A binder for this site has to meet charge and grease on the same surface. The target, a type II toxin of the RelE/ParE family from Streptomyces, presents a helical face where acidic side chains sit among leucines, beside a proline-rich loop. Covering the leucines can be rewarding, but covering a carboxylate strips away its water, a cost that hydrogen bonds or a positive charge must repay.

The target sequence: MSELYQVELEPEVTQWLDGLSDKHFGKVDDASGLLAELGPAMPMPLARPLRDGVWELRLVLGDIDARITYWIAPDRRIVFLTWFRKTQQHEEKQIARAVLARKQCEAEHGPADADFHRSASNGGMP

The starting binder, a nanobody: QVQLQESGGGLVQPGGSLRLSCAASGTDFIIKSAGWYRQAPGKERELVASILSDDITAYAESVEGRFTISRDNVKNTLYLQMNSLKPEDTAMYYCRDRRSGSWGQGTQVTVSS

Predicted complex (target, then binder):
């Protein structure tokens, strides 16, 4: 392992994470750390390709079956685009929304708004 | 300082089994989110298996179904059970604690006829 991927957040994901309990944030932080380490090598069932370069990170937060969509940008960056609660087998509107978010992010070439860091008691990485 | 020590490597024939151990020592540190990695000569280190703090596991495709990661919280030890070993599994195997970022020194696994 030479270098970690840098995880960047679009505002929707930042806002969602700010509302999580410390326990649930810790689970997201734990999975995000593994993703930062592995990038495209993140294994099933934790990550699943969707389409048009968009992936989903799969999480269970209590009774919520959560998805964070992301894409792997140039220069070892991973951008968290959207999130949603999985409630149906086919989430086409959510996928289309994530694909649009990726295209908008790619056109800007910039990093996302915020770092993935929050003071969580058991989910904090150094 | 977290200190991690791998053991259990060795020379084994194809189809054989080994069990690797990774013991944490030296501090009040408890292994929670951790993984096993391997590095063959001239190659980049790659993840073999991971266990998250909530006991969810994930495996590299090349080892799924053959390797099992586990954690013993009483002994503060991470394990990798490796079954049906193949020559391509030959590598130096390392454990890593994800919270501290610490690596062990490695244990060699060699699979050859």
């Amino acid at each position: 392992m030479s270098e970690l991927y840098q995880v960047e957040l679009e505002p929707e994901v930042t806002q969602w994470l700010d509302g999580l309990s410390d326990k649930h944030f810790g689970k997201v932080d734990d999975a995000s750390g593994l993703l930062a380490e592995l990038g495209p090598a993140m294994p099933m069932p934790l990550a699943r390709p969707l389409r048009d370069g968009v992936w989903e990170l799969r999480l269970v937060l209590g009774d919520i079956d959560a998805r964070i969509t992301y894409w792997i940008a140039p220069d070892r960056r991973i951008v968290f685009l959207t999130w949603f609660r999985k409630t149906q087998q086919h989430e086409e509107k959510q996928i289309a929304r994530a694909v649009l978010a990726r295209k908008q992010c790619e056109a800007e070439h910039g990093p996302a708004d915020a770092d993935f860091h929050r003071s969580a008691s058991n989910g904090g990485m150094p | 300082q977290v200190q991690l020590q791998e053991s259990g490597g060795g020379l084994v024939q194809p189809g054989g089994s080994l069990r690797l151990s990774c013991a944490a020592s030296g501090t009040d540190f408890i292994i929670k989110s951790a993984g096993w990695y391997r590095q063959a000569p001239g190659k980049e280190r790659e993840l073999v298996a991971s266990i998250l703090s909530d006991d969810i596991t994930a495996y590299a495709e090349s080892v799924e179904g053959r390797f099992t990661i586990s954690r013993d919280n009483v002994k503060n030890t991470l394990y990798l059970q490796m079954n049906s070993l193949k020559p391509e599994d030959t590598a130096m195997y390392y454990c890593r604690d994800r919270r501290s970022g610490s690596w062990g020194q490695g244990t060699q696994v060699t699979v050859s006829s």

Residues are numbered sequentially along each chain, without antibody conventions. Every structure and binding effect here is a computer prediction, not a measurement. Each candidate is made from, and compared with, the best design so far, called the working design.

The first candidate changes the binder's serine 33, in CDR1, to proline, and is predicted to bind more weakly. Serine hydrogen-bonds to the target's Asp30, whereas proline only rests against it, probably covering the carboxylate without compensation. The pose also shifts, and serine stays.

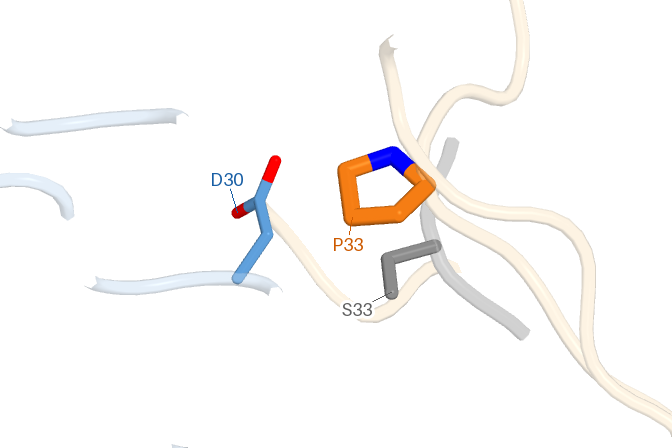
Serine 33 to proline beside target Asp30, with the old side chain gray, the new one orange and target residues blue. Each close-up shows one of several predicted models, with close polar atoms joined by dashes; the text goes by what most predictions agree on, which may be fewer bonds.

Changing tyrosine 59 to arginine, in CDR2, makes no real difference to the prediction. Either side chain merely grazes the target's Pro43, so the new charge seems to have little to act on. Tyrosine is retained.

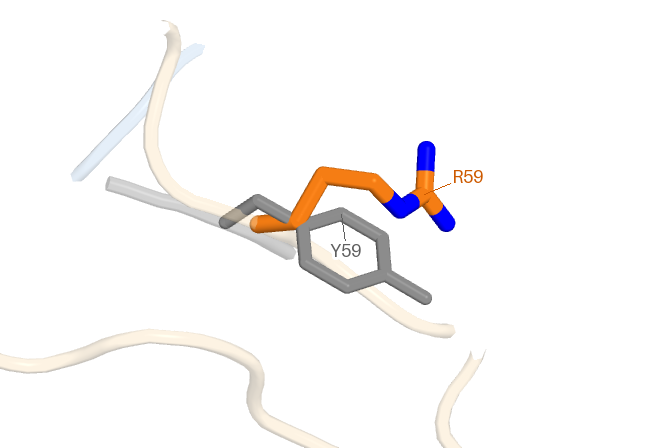
Tyrosine 59 to arginine, with no target residue close enough to draw.

Serine 50 to valine and alanine 58 to tyrosine, both in CDR2, come together with arginine 98 to phenylalanine in CDR3. This candidate falls far behind in the prediction and is dropped. On the target, Ser50 had touched Leu34, Ala58 had lain against Pro43 and Leu46, and Arg98 had contacted Leu34 while forming a salt bridge with Glu37. No reliable complex emerges now, and the loss cannot be assigned to one replacement.

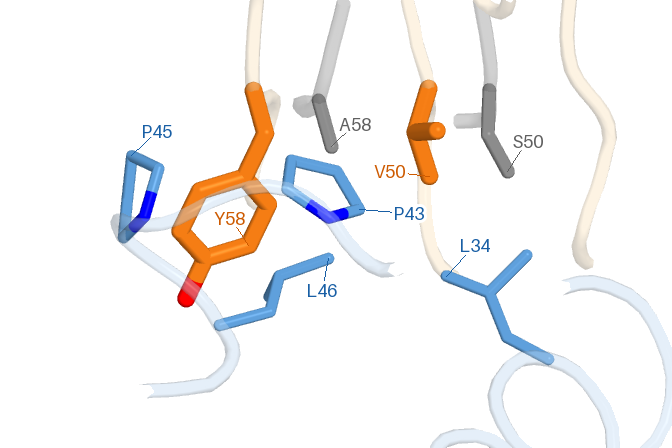
Alanine 58 to tyrosine and serine 50 to valine, with target Leu34, Pro43, Pro45 and Leu46.

Another candidate combines leucine 52 to asparagine in CDR2 with arginine 98 to threonine and arginine 99 to phenylalanine in CDR3. It badly underperforms in silico and is set aside, again without a dependable pose. Leu52 had covered the target's Asp30, while Arg99 only brushed Ser121. Both triple candidates remove Arg98 and its salt bridge, which is suggestive but inconclusive.

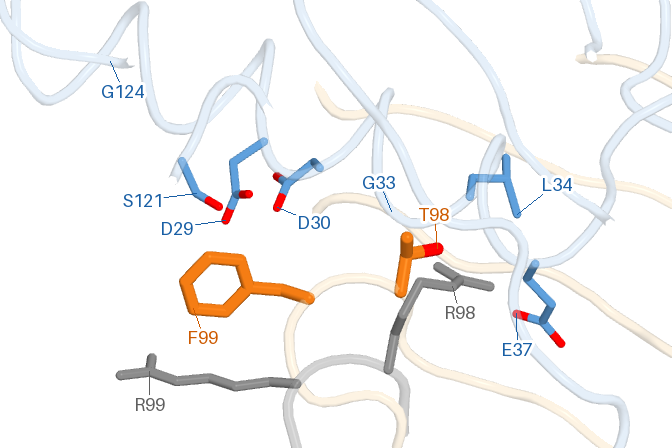
Arginine 98 to threonine and arginine 99 to phenylalanine, with target residues including Asp30, Leu34 and Glu37.

With serine 33 changed to glutamate, the nanobody is predicted to bind far more weakly. The model cannot place it with confidence. A plausible cause is that a hydrogen-bond donor to the target's Asp30 has become a repelling negative charge. The working design is unchanged.

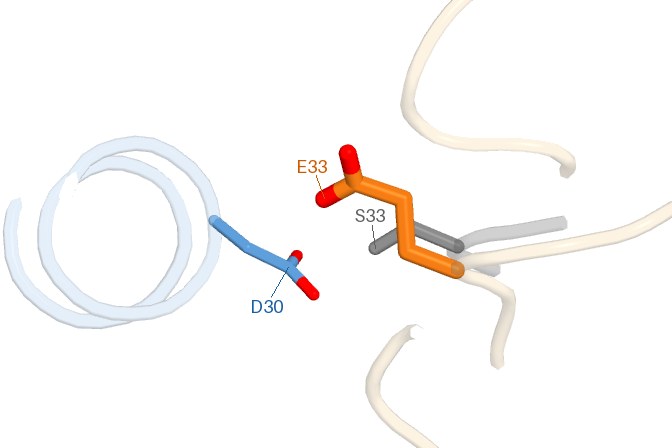
Serine 33 to glutamate beside target Asp30.

Serine 53 to isoleucine, in CDR2, comes out ahead in the prediction. Serine made two hydrogen bonds to the target's Asp30, one involving backbone. Isoleucine preserves the backbone bond and lies against Gly26 and Asp30, so the added nonpolar contact appears to outweigh the lost hydroxyl. Ile53 enters the working design.

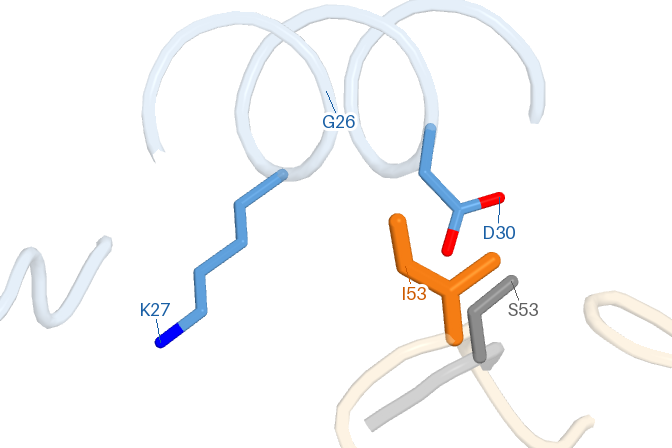
Serine 53 to isoleucine, with target Gly26, Lys27 and Asp30.

Next door, aspartate 54 to alanine leaves the candidate far behind in silico, and it is discarded. Aspartate lay against the target's Lys27, and with alanine no trustworthy pose is found. An acid near that lysine may help orient the loop, even without a formal salt bridge.

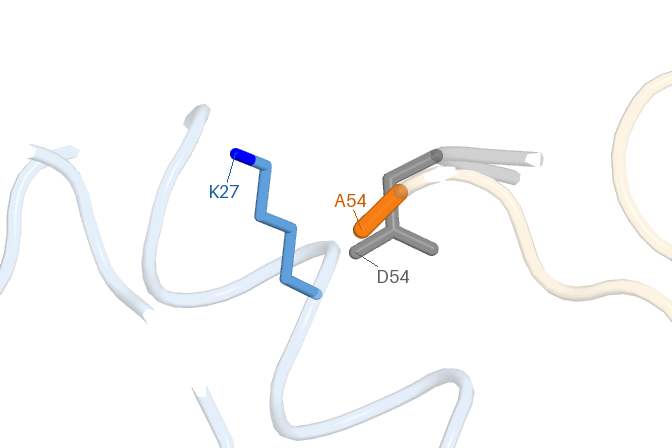
Aspartate 54 to alanine beside target Lys27.

Replacing leucine 52 with phenylalanine gives much weaker predicted binding. Leucine touches the target's Asp30 and Leu46. The ring keeps both and adds Ala31 and Leu34, while the binder's Asp54 gains a salt bridge to Lys27. These contacts do not explain the loss, although the ring may fit awkwardly. Leucine remains.

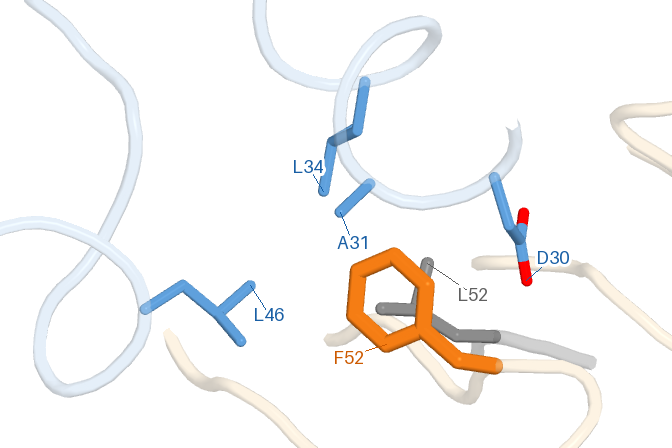
Leucine 52 to phenylalanine, with target Asp30, Ala31, Leu34 and Leu46.

Serine 33 to glutamate, now tried alongside Ile53, underperforms the working design in silico. This time there is a pose to inspect, and glutamate presses against the target's Asp30, acid beside acid, where serine offered a hydrogen bond. New contact between the binder's Leu52 and the target's Ala31 apparently cannot compensate, so the replacement is not kept.

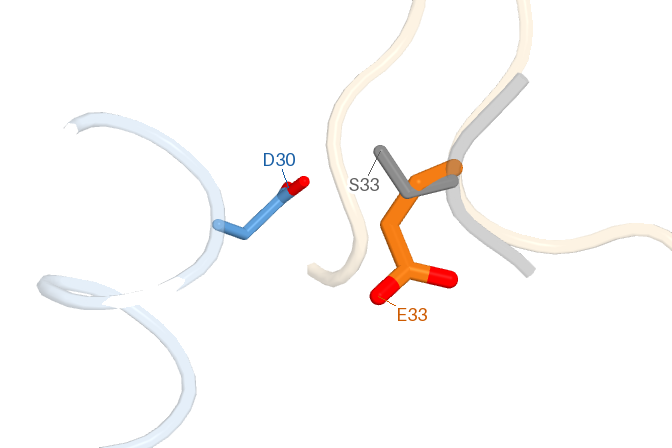
Serine 33 to glutamate next to target Asp30.

Serine 33 to asparagine is predicted to bind much more weakly. Asparagine still hydrogen-bonds to the target's Asp30 and also leans on it, so a missing bond is not the explanation. Taken with proline and glutamate, this suggests that the position needs a donor as small as serine, which stays.

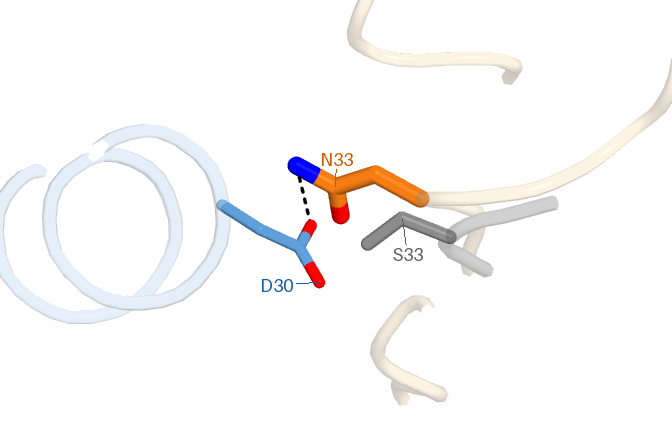
Serine 33 to asparagine beside target Asp30.

Aspartate 54 to glycine comes out behind in the prediction. Contact with the target's Lys27 disappears, and glycine finds no other lasting partner. As with alanine, removing the carboxylate seems to cost a useful approach to the lysine, and aspartate is kept.

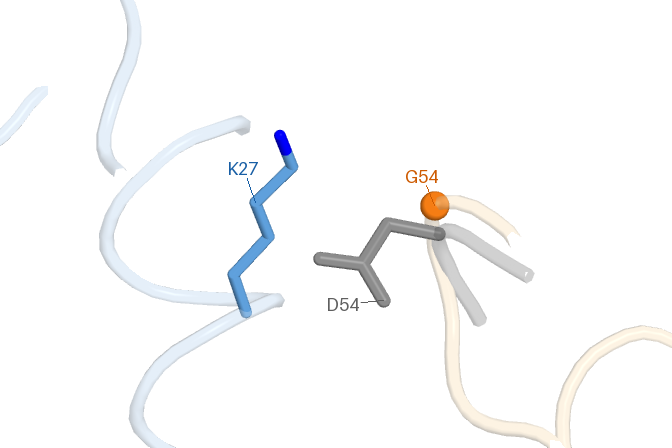
Aspartate 54 to glycine beside target Lys27.

When arginine 99 becomes lysine, predicted binding is essentially level. Neither residue holds a persistent contact with the target, and the charge is conserved. The working design keeps arginine.

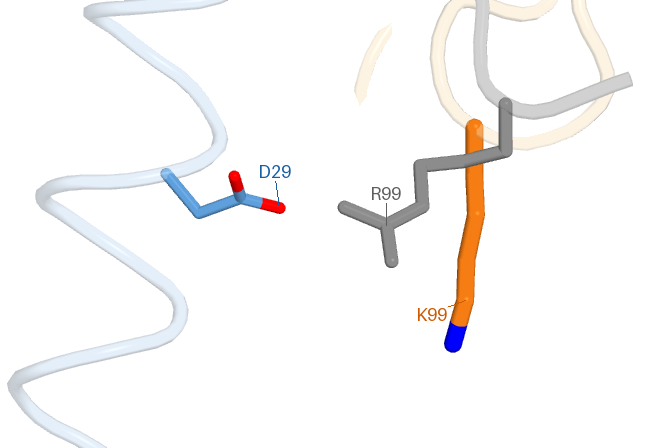
Arginine 99 to lysine, with target Asp29.

Arginine 98 to isoleucine underperforms by a wide margin in silico and is rejected. Arginine both lay along the target's Leu34 and paired with Glu37. Isoleucine could supply only nonpolar contact, and no convincing complex forms. This lone replacement supports the earlier suspicion that a long, positive side chain matters here.

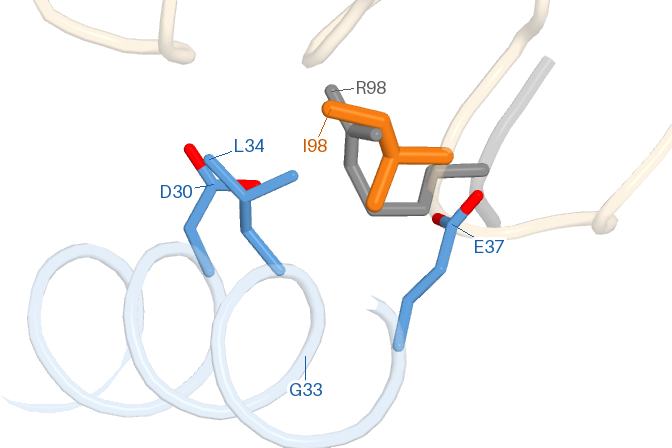
Arginine 98 to isoleucine, with target Asp30, Gly33, Leu34 and Glu37.

The next candidate carries isoleucine 31 to leucine in CDR1, isoleucine 56 to valine in CDR2 and arginine 96 to lysine in CDR3. It is predicted to bind more tightly. Position 31 still has no regular target contact, position 56 still skims the target's Leu46, and lysine inherits the salt bridge to Glu37. The contacts leave the gain unexplained, and no replacement can be credited alone. All three are carried forward.

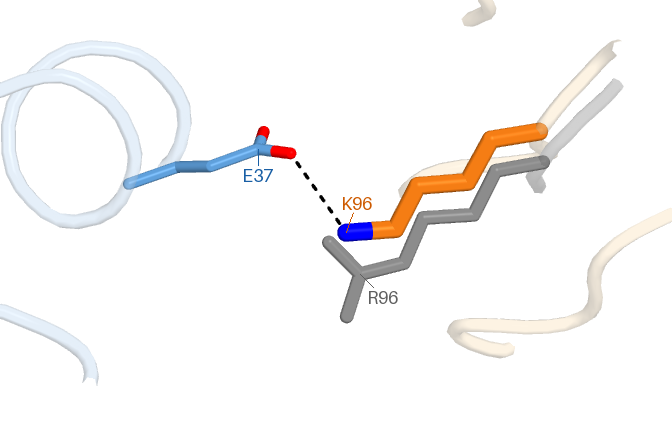
Arginine 96 to lysine beside target Glu37.

Leucine 52 to asparagine, threonine 57 to isoleucine in CDR2 and lysine 96 to alanine together finish far behind in the prediction. Asn52 gives up the target's Asp30 and Leu46, Ala96 loses the Glu37 salt bridge, and position 57 skims Pro45 as before. The binder's Ile53 also lets go of Lys27 and Asp30, backbone bond included, although Asp54 gains a bridge to Lys27. Several of these losses could contribute, and none of the replacements is adopted.

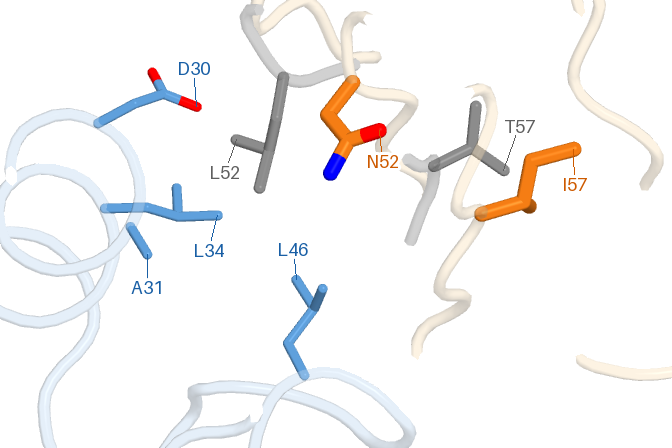
Leucine 52 to asparagine and threonine 57 to isoleucine, with target Asp30, Ala31, Leu34 and Leu46.

Shortening leucine 52 to valine greatly weakens predicted binding. Valine still touches the target's Leu46 but no longer reaches Asp30. New salt bridges, from the binder's Asp54 to Lys27 and from Arg98 to Asp30, do not rescue it. Since both larger and smaller side chains do poorly, leucine's particular shape seems to matter, and it stays.

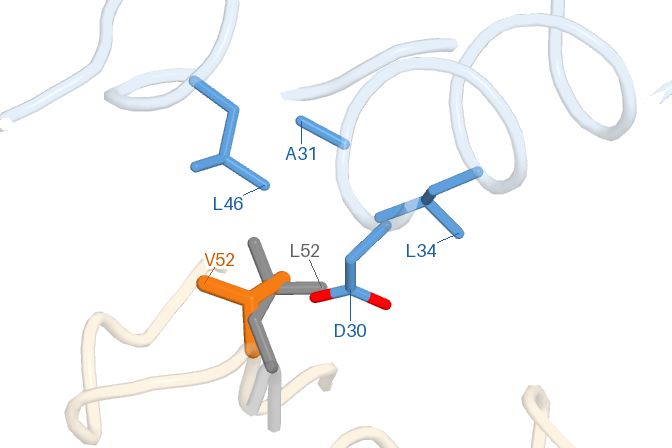
Leucine 52 to valine, with target Asp30, Ala31, Leu34 and Leu46.

Serine 50 to tryptophan outperforms the working design in silico. Serine by now scarcely reaches the target's Leu34, whereas the broad indole settles against it, plausibly burying more nonpolar surface. Nearby binder residues adjust: Arg98 leaves Leu34, contacts Asp30 and forms a salt bridge with Asp29, framework Tyr37 shifts its packing from Glu37 to Leu38, and Leu52 releases Asp30. These changes may share in the gain. Trp50 joins the working design.

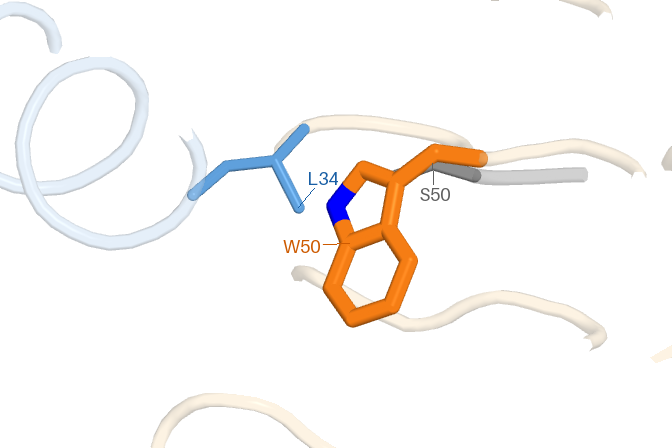
Serine 50 to tryptophan beside target Leu34.

Changing tyrosine 59 to aspartate leaves the prediction about where it was. Both residues only brush the target's Pro43 and Met44. With either charge tolerated, this position appears peripheral, and tyrosine is retained.

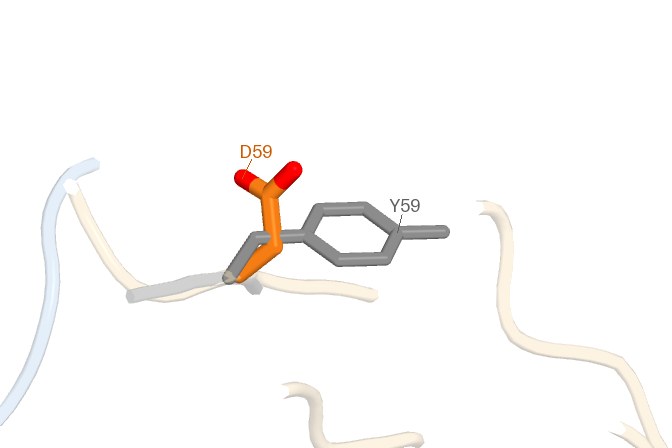
Tyrosine 59 to aspartate, with no target residue near enough to show.

The best design overall therefore carries Leu31, Trp50, Ile53, Val56 and Lys96. It is predicted to bind far more tightly than the starting nanobody, and its interface is modelled with confidence.

Its sequence: QVQLQESGGGLVQPGGSLRLSCAASGTDFILKSAGWYRQAPGKERELVAWILIDDVTAYAESVEGRFTISRDNVKNTLYLQMNSLKPEDTAMYYCKDRRSGSWGQGTQVTVSS

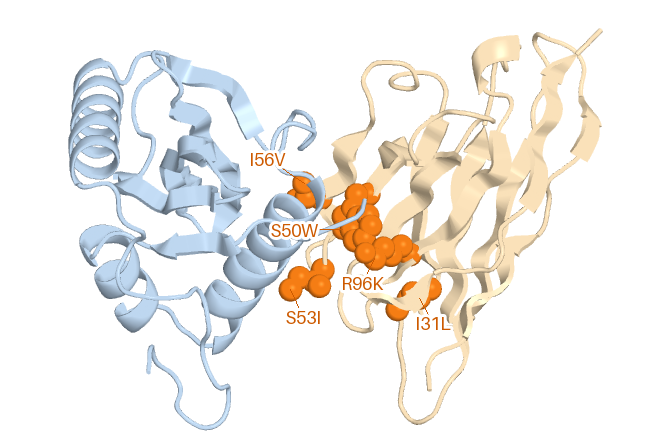
The final complex, with the target pale blue, the binder pale orange and side chains that differ from the start as orange spheres.

The predictions favor a binder that answers each of this target's charges in place. Target Asp30 takes hydrogen bonds from the binder's small Ser33 and through a backbone interaction with Ile53. Binder Arg98 bridges to Asp29 and Asp30, Lys96 and Tyr37 engage Glu37, and the acidic Asp54 lies against Lys27.

Around these, the predictions favor well-fitted nonpolar side chains: tryptophan at binder position 50 over the target's Leu34, leucine at 52 against Leu46, and isoleucine at 53 along Lys27 and Asp30. Binder Tyr37, Leu47 and Ala58 complete the cover of Leu38, Pro43 and Leu46, though none was varied alone. Position 59 tolerates either charge, and 99 accepts lysine. The changes to avoid, as modelled, are an acid or extra bulk at 33, a resized side chain at 52, and loss of the charge at 54 or 98. Added contacts alone are no assurance of tighter predicted binding.